The target was a bacterial aminoalkylphosphonate N-acetyltransferase.

Target sequence: MNIRPARAEDSFSLTALLNELGYGDTESFMARRLQQLVADPDELLIVAEDQQSVLGFLSLHFIPQLALAGDFARISYFCVAEGARSKGLGQQLLQYAEQQARKRGCDRMEVHCNEKRIKANQFYARENYLESPRYRIKSLLA

Starting antibody Fv, numbered sequentially along each chain: VH: EVQLVESGGGLVQPGGSLRLSCAASGFDFDDYRIHWVRQAPGKGLEWVASINPAIDITYYADSVKGRFTISADTSKNTAYLQMNSLRAEDTAVYYCARNFIFSLLYWGQGTLVTVSS VL: DIQMTQSPSSLSASVGDRVTITCRASQRVYSDSFFAWYQQKPGKAPKLLIYSASSLASGVPSRFSGSRSGTDFTLTISSLQPEDFATYYCQQSDVYGRLTFGQGTKVEIK

Backbone model:
């Protein structure tokens, strides 16, 4: 088991894992997006690898705050492959991400998780993530 | 213990329909894709369809698109394959299988579908 | 659209022989995660032997091994046993989980 930063050769594995989350339209841009995210100092994309197989990932975005000294660390996307969930990979990925956020001086971790994802929300509750007030979105697309 | 049990196979005339069931137990049904794979007598394996029950996303082999529909009822831990407009070349043993790291670790025993006049 | 060309289509071998089966993918370099080998005996469902190109499935004997060189994938049985006479299939997945199987290799008693 190895947790490491993502690399360009992870593109197909990340596409497949995003498809498991329901994001099935990423193949056409994944290689470009991966290069972009790997080079961005405000992004941390990590993978869990076992015997040359990428079995999970966590994408973290660091967000400066006007009113707080530390950045927020937001989990943007987080997936563990089907068949690998009993290996504790989710907890290991999350602990690694939390350690990196602490090292960077972040004030908090946050995640927006659809309430319909029962097991994901139970996982976050076990990891001591608190429910937050309702957030709202408005589309800017025509 | 992980179990998958197929049912609903039988003899049907060309142009007919059948619905296959795959009853799952021993795991959390929503957490895994379910696949149907078929094998014509004396032939190799052919992937047919898959479903992610949590998000209701489906994929089909070109050979069955427009004729077969995969679905899932998470309250019954059961996947279904509705097969319409059946042809002689659809004659096969149909297996359901659970996804495991882009492969299939757990398989049912199969159910035979025979399409013949 | 990915084609899996498996060879040989059949072979005869004796107990104790080293057996090699090859599968070639028709296109694109991808992660080992997307490749598997299966064993099937008559009247039975396929059994997963190797996942992620080289990882042994639980309960599979260590005489089975998988390897990759470019688009060529190899299943090796180091010392064939009586229970290994079966048909073997390679399998590849695309990023959407759509599977493609090789045509199979039948391993028979010599």
């Amino acid at each position: 088991m190895n947790i490491r930063p993502a690399r360009a050769e992870d593109s197909f594995s990340l596409t497949a894992l995003l498809n498991e989350l329901g994001y099935g339209d990423t193949e056409s841009f994944m290689a470009r997006r991966l290069q972009q995210l790997v080079a961005d100092p405000d992004e941390l994309l990590i993978v869990a690898e076992d015997q040359q197989s990428v079995l999970g990932f966590l994408s973290l975005h660091f967000i400066p705050q006007l009113a707080l000294a530390g950045d927020f660390a937001r989990i943007s996307y987080f997936c563990v492959a089907e068949g690998a969930r009993s290996k504790g990979l989710g907890q290991q990925l999350l602990q690694y991400a939390e350690q990196q956020a602490r090292k960077r001086g972040c004030d908090r971790m946050e995640v927006h998780c659809n309430e319909k994802r029962i097991k994901a929300n139970q996982f976050y509750a076990r990891e001591n993530y608190l429910e937050s007030p309702r957030y709202r979105i408005k589309s800017l697309l025509a | 213990e992980v179990q998958l049990v197929e049912s609903g196979g039988g003899l049907v005339q060309p142009g007919g329909s059948l619905r296959l069931s795959c009853a799952a137990s021993g795991f959390d049904f929503d957490d895994y894709r379910i696949h149907w794979v078929r094998q014509a007598p004396g032939k190799g394996l052919e992937w047919v369809a898959s479903i992610n029950p949590a998000i209701d996303i489906t994929y089909y082999a070109d050979s069955v698109k427009g004729r077969f529909t995969i679905s899932a009822d998470t309250s019954k831990n059961t996947a279904y394959l509705q097969m319409n407009s059946l042809r002689a070349e659809d004659t096969a043993v149909y297996y359901c299988a659970r996804n495991f790291i882009f492969s299939l670790l757990y398989w049912g025993q199969g159910t035979l579908v025979t399409v013949s006049s | 659209d990915i084609q899996m060309t498996q060879s040989p289509s059949s072979l005869s071998a004796s107990v104790g022989d080293r057996v090699t089966i090859t599968c070639r993918a028709s296109q694109r370099v991808y992660s080992d995660s997307f490749f598997a080998w299966y064993q099937q005996k008559p009247g039975k469902a396929p059994k997963l032997l190797i996942y992620s190109a080289s990882s042994l499935a639980s309960g599979v004997p260590s005489r089975f091994s998988g390897s990759r060189s470019g688009t060529d994938f190899t299943l090796t049985i180091s010392s064939l046993q009586p229970e290994d006479f079966a048909t073997y299939y390679c399998q590849q997945s695309d990023v959407y989980g759509r599977l493609t199987f090789g045509q199979g290799t039948k391993v028979e008693i010599k």

All structures and effects on binding were computed predictions, not measurements.

## Mutant 1: CDR-H2

The binder bearing heavy-chain I55V was predicted to outperform the starting design. I55 had only grazed target residues N19 to G22, whereas valine rested against G22, and heavy-chain N52 gained a hydrogen bond to the backbone of target E20. Glycine leaves the backbone exposed, so a shorter side chain may have let the loop settle closer. The mutation was kept.

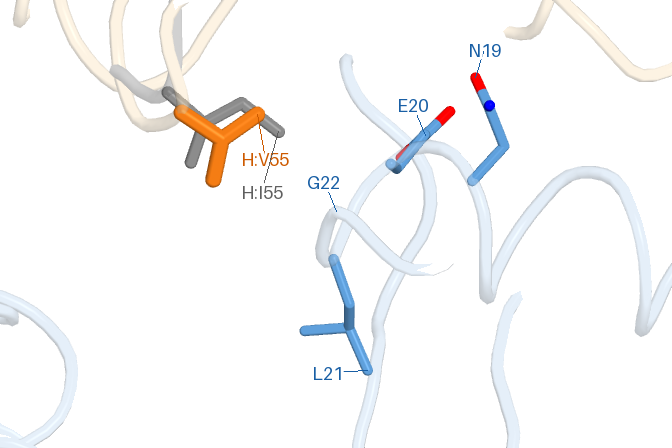
Heavy-chain I55V beside target N19 to G22, with the old side chain gray, the new one orange and target residues blue. In every panel, a dashed line is a polar contact in that particular model; the discussion ignores those that don't recur across predictions.

## Mutant 2: CDR-L1

Light-chain V29L+S31Y+F34S probably impaired binding severely, according to the predictions. V29 had brushed target F12, S31 had hydrogen-bonded to target S13, and F34 had lain against target F12 and A16. No reliable complex emerged, so losing the aromatic ring was only one possible cause.

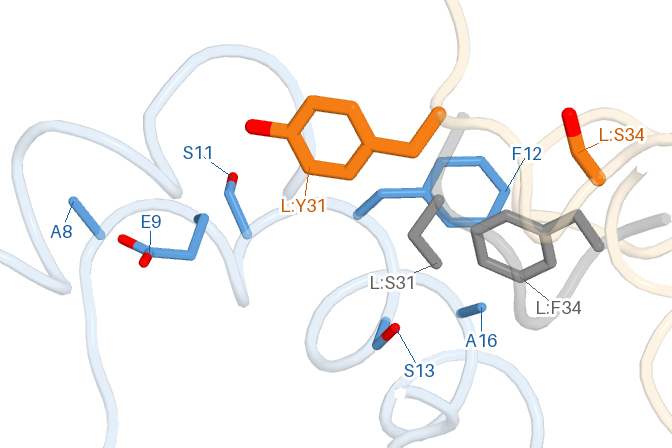
Light-chain S31Y+F34S near target F12, S13 and A16.

## Mutant 3: CDR-H1 and CDR-L3

Predicted affinity after heavy-chain Y32S+R33K with light-chain S93A improved. Heavy-chain Y32 had leaned on target E82; serine hydrogen-bonded to it instead, and heavy-chain R98 gained a salt bridge to it. Removing the ring may have given this carboxylate room for polar partners.

Heavy-chain K33 retained a backbone hydrogen bond to target E82 but lost arginine's salt bridges to E20 and E82. Elsewhere, heavy-chain Y59 gained packing against target N19, and light-chain S55 lost its bond to target Q51. Light-chain position 93 made no lasting contact in either form. All three mutations were carried forward, their contributions unresolved.

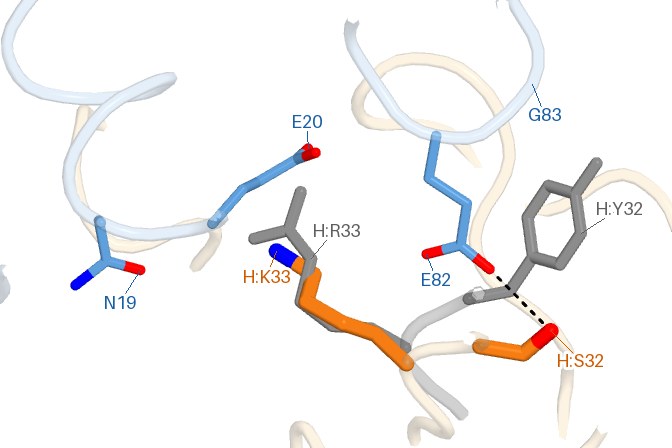
Heavy-chain Y32S+R33K near target E20 and E82.

## Mutant 4: CDR-H2, CDR-H3 and CDR-L1

Our calculations indicated that heavy-chain N52P+F100S with light-chain S31R strongly disfavored complex formation. Heavy-chain N52 and light-chain S31 had hydrogen-bonded to the target backbone at E20 and V54, respectively, while heavy-chain F100 had covered target G83. Proline cannot donate a hydrogen bond and serine offers little packing surface, but without a trustworthy structure the cause remained open.

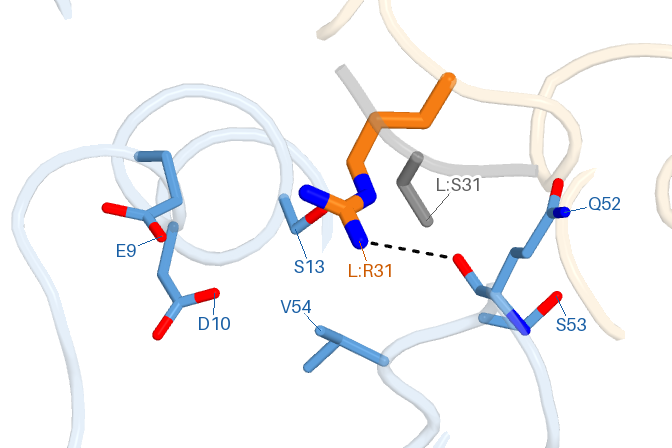
Light-chain S31R near target E9, S13 and V54.

## Mutant 5: CDR-L1

The binder bearing light-chain Y30W was predicted to perform like the best design so far. Both rings lay against target F12, and the larger one apparently added nothing. Tyrosine stayed.

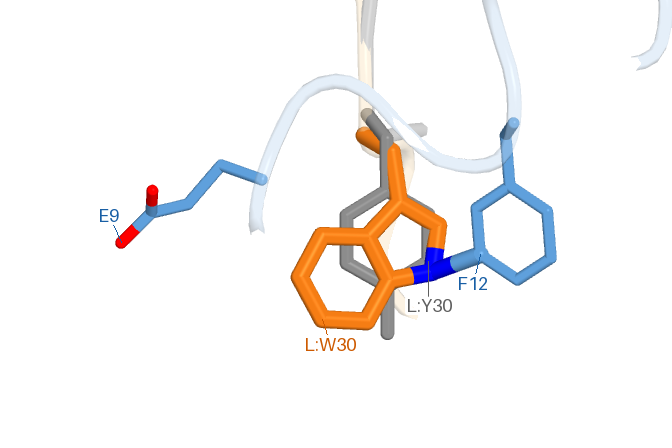
Light-chain Y30W beside target E9 and F12.

## Mutant 6: CDR-H1, CDR-H2 and CDR-L1

Heavy-chain D31E+I57K with light-chain Y30H probably made little difference to modelled binding. Heavy-chain E31 touched target K119 without aspartate's salt bridge, and heavy-chain K57 only skimmed target G22, where isoleucine had packed. Light-chain H30 still met target F12. Packing also lapsed between heavy-chain Y59 and target N19, and between light-chain S33 and target S53. The contacts did not explain why these losses cost so little. The mutations were not kept.

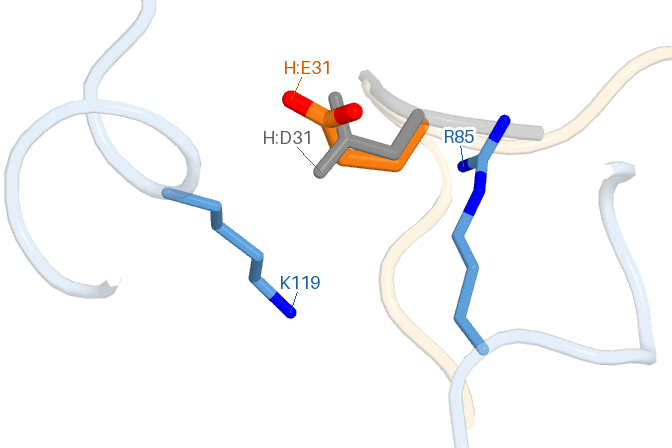
Heavy-chain D31E near target R85 and K119.

## Mutant 7: CDR-H3

Computed affinity after heavy-chain F100Y+I101V+F102S was greatly reduced. The original residues had covered target G83, A84 and A16, with the I101 backbone hydrogen-bonded to that of target E82. The mutant could not be placed reliably. Lost hydrophobic surface was a plausible reason, though no single mutation could be blamed.

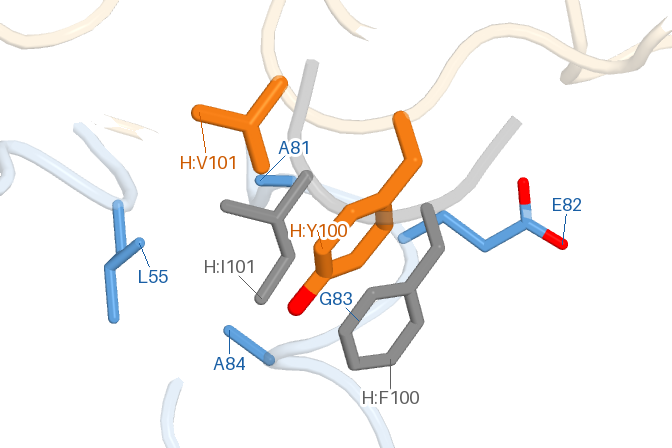
Heavy-chain F100Y+I101V near target E82, G83 and A84.

## Mutant 8: CDR-H2

Our calculations indicated that heavy-chain N52L disfavored complex formation. Leucine touched target E20 but could not reproduce asparagine's hydrogen bond to its backbone. Heavy-chain V55 and Y59 also lost their hold on target G22 and N19. New hydrogen bonds elsewhere, including one from heavy-chain N99 to target E20, apparently did not compensate. The exposed backbone seemed to prefer a polar partner.

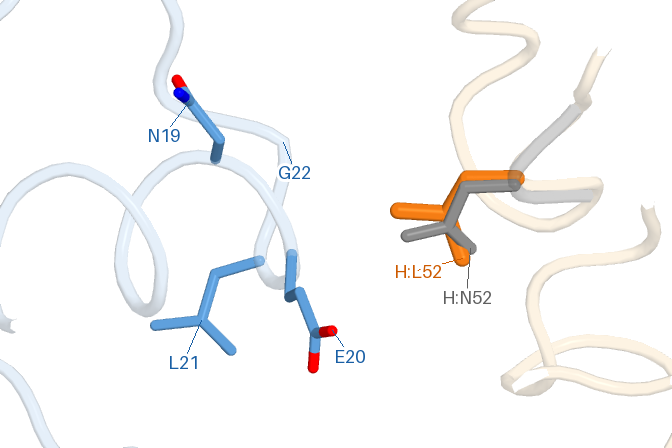
Heavy-chain N52L beside target N19, E20 and G22.

## Mutant 9: CDR-H3

The binder bearing heavy-chain I101F was predicted to underperform the best design so far. Phenylalanine still covered target G83 and A84 and also reached L55. However, target E82 lost both its backbone bond to this residue and its salt bridge to heavy-chain R98. The bulkier ring may have displaced the loop, trading well-aligned polar contacts for extra packing.

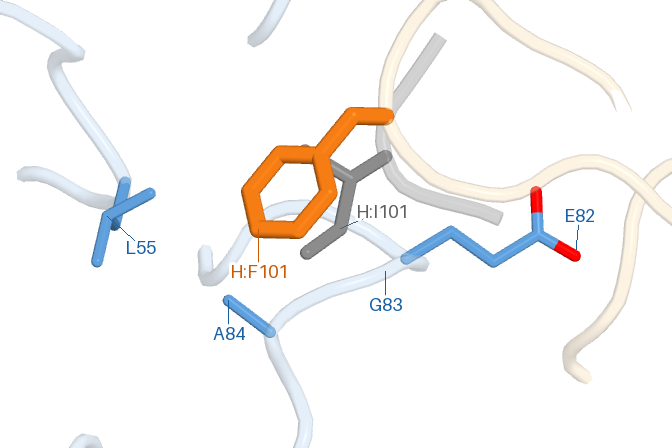
Heavy-chain I101F near target L55, E82, G83 and A84.

## Mutant 10: CDR-H3

Heavy-chain I101A probably impaired binding severely, as the calculations gave it a far poorer outlook and no dependable complex. Alanine has the same backbone groups as isoleucine but far less surface to lay over target G83 and A84. That packing may have been what held the backbone in place to bond with target E82.

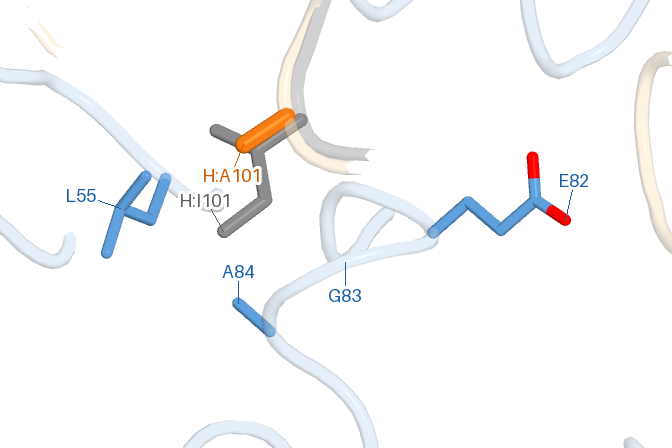
Heavy-chain I101A near target E82, G83 and A84.

## Mutant 11: CDR-L1

Predicted affinity after light-chain D32N improved greatly. Aspartate had hardly engaged target Q51 to S53. Asparagine hydrogen-bonded to the Q51 backbone, paired its own backbone with that of Q52, and nestled against Q52 and S53. An amide can donate a hydrogen bond to a backbone carbonyl, whereas a similarly sized carboxylate cannot, which likely explained the gain.

Light-chain Y30 also gained a hydrogen bond to target R7, and heavy-chain K33 formed a salt bridge with target E20. The mutation was carried forward.

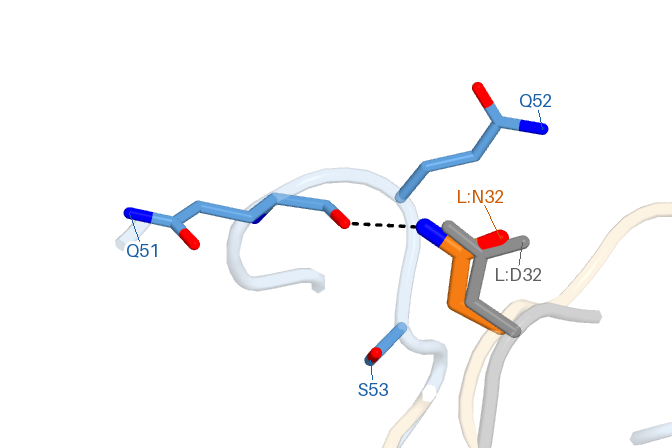
Light-chain D32N beside target Q51, Q52 and S53.

## Mutant 12: CDR-H3 and CDR-L1

Our calculations indicated that heavy-chain F100W with light-chain V29I+F34Y strongly disfavored complex formation. Heavy-chain W100 added a hydrogen bond to the target backbone at G83, as did light-chain Y34 at F12 and S13. Yet light-chain I29 lost valine's contact with target F12, and the recently gained links to target E20 and R7 disappeared. The larger side chains may have shifted the interface, costing more than the new bonds returned.

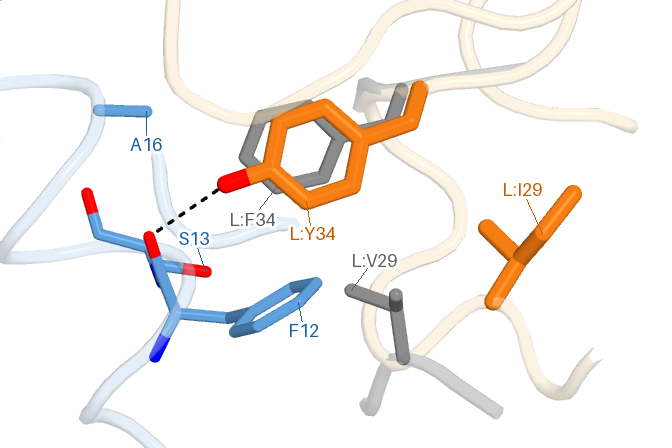
Light-chain V29I+F34Y near target F12, S13 and A16.

## Mutant 13: CDR-H3 and CDR-L1

The binder bearing heavy-chain I101T with light-chain S33N+F34S was predicted to fall far short of the best design so far. Light-chain S33 had only skirted target S53 to L55, but light-chain F34 had covered target F12, S13 and A16, and heavy-chain I101 had covered target G83 and A84. Small polar replacements may have weakened both patches, although no credible structure emerged to show it.

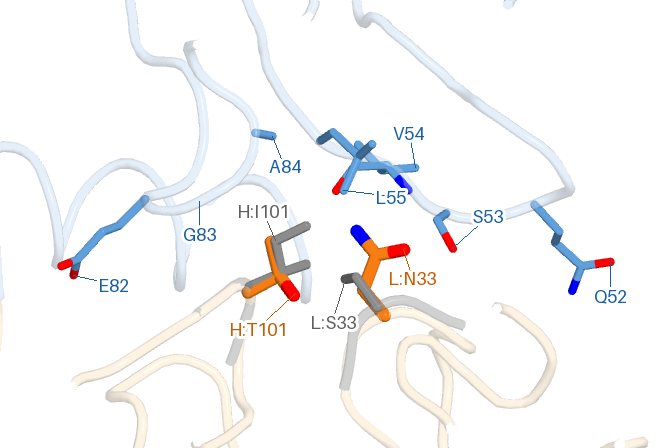
Light-chain S33N and heavy-chain I101T, overlaid on the earlier design's pose, near target Q52 to L55 and E82 to A84.

## Mutant 14: CDR-H3 and CDR-L1

Heavy-chain I101M with light-chain V29D+N32G probably impaired binding greatly, going by the predictions. Like phenylalanine before it, heavy-chain M101 reached target L55 but lost the backbone bond to target E82. Light-chain D29 put a charge against the nonpolar target F12, and light-chain G32 gave up asparagine's contacts with target Q51 to S53. Contacts with target R7, N19 and E20 were also lost. Any of the mutations could have contributed.

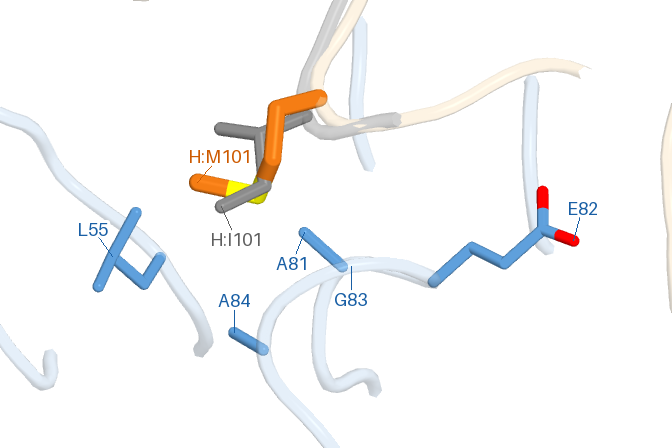
Heavy-chain I101M near target L55, E82, G83 and A84.

## What the predictions favored

The best design overall was mutant 11, which combined heavy-chain Y32S+R33K+I55V with light-chain D32N+S93A. It had a confidently modelled interface and was predicted to bind far better than the starting design.

Final sequence: VH: EVQLVESGGGLVQPGGSLRLSCAASGFDFDDSKIHWVRQAPGKGLEWVASINPAVDITYYADSVKGRFTISADTSKNTAYLQMNSLRAEDTAVYYCARNFIFSLLYWGQGTLVTVSS VL: DIQMTQSPSSLSASVGDRVTITCRASQRVYSNSFFAWYQQKPGKAPKLLIYSASSLASGVPSRFSGSRSGTDFTLTISSLQPEDFATYYCQQADVYGRLTFGQGTKVEIK

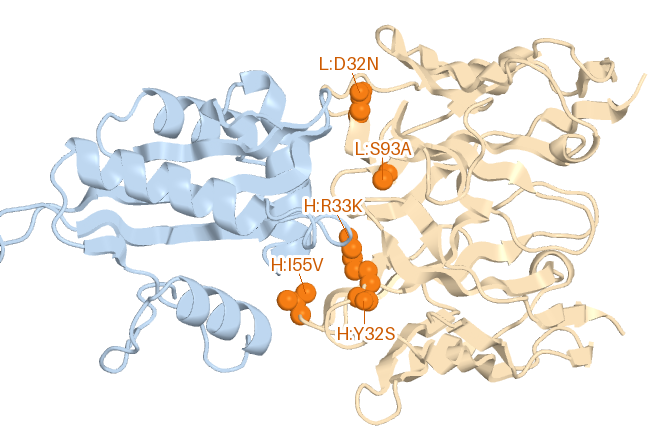
The final complex, with the target pale blue, the binder pale orange and side chains that differ from the start as orange spheres.

The predictions favored polar partners around target E82, supplied by heavy-chain S32, R98 and N99 and by the backbones of heavy-chain K33 and I101. Complementary charges paired heavy-chain K33 with target E20, and heavy-chain D28 and D31 with target K119. Where the target exposed its backbone, asparagine was preferred, over aspartate at light-chain 32 and over leucine at heavy-chain 52.

Nonpolar contacts appeared to need a close fit. Valine at heavy-chain 55 suited target G22, and isoleucine at heavy-chain 101, beside F100, suited target G83 and A84. The target helix bearing F12 and A16 was covered by light-chain V29, F34 and V95 and heavy-chain F102. Light-chain 30 tolerated other aromatic rings, at least before light-chain D32N.

The predictions argued against making heavy-chain I101 much larger or smaller. They also disfavored every mutant that replaced heavy-chain F100 or light-chain F34, although neither was changed alone. In several mutants, added contacts failed to make up for disturbed ones around target E20 and E82.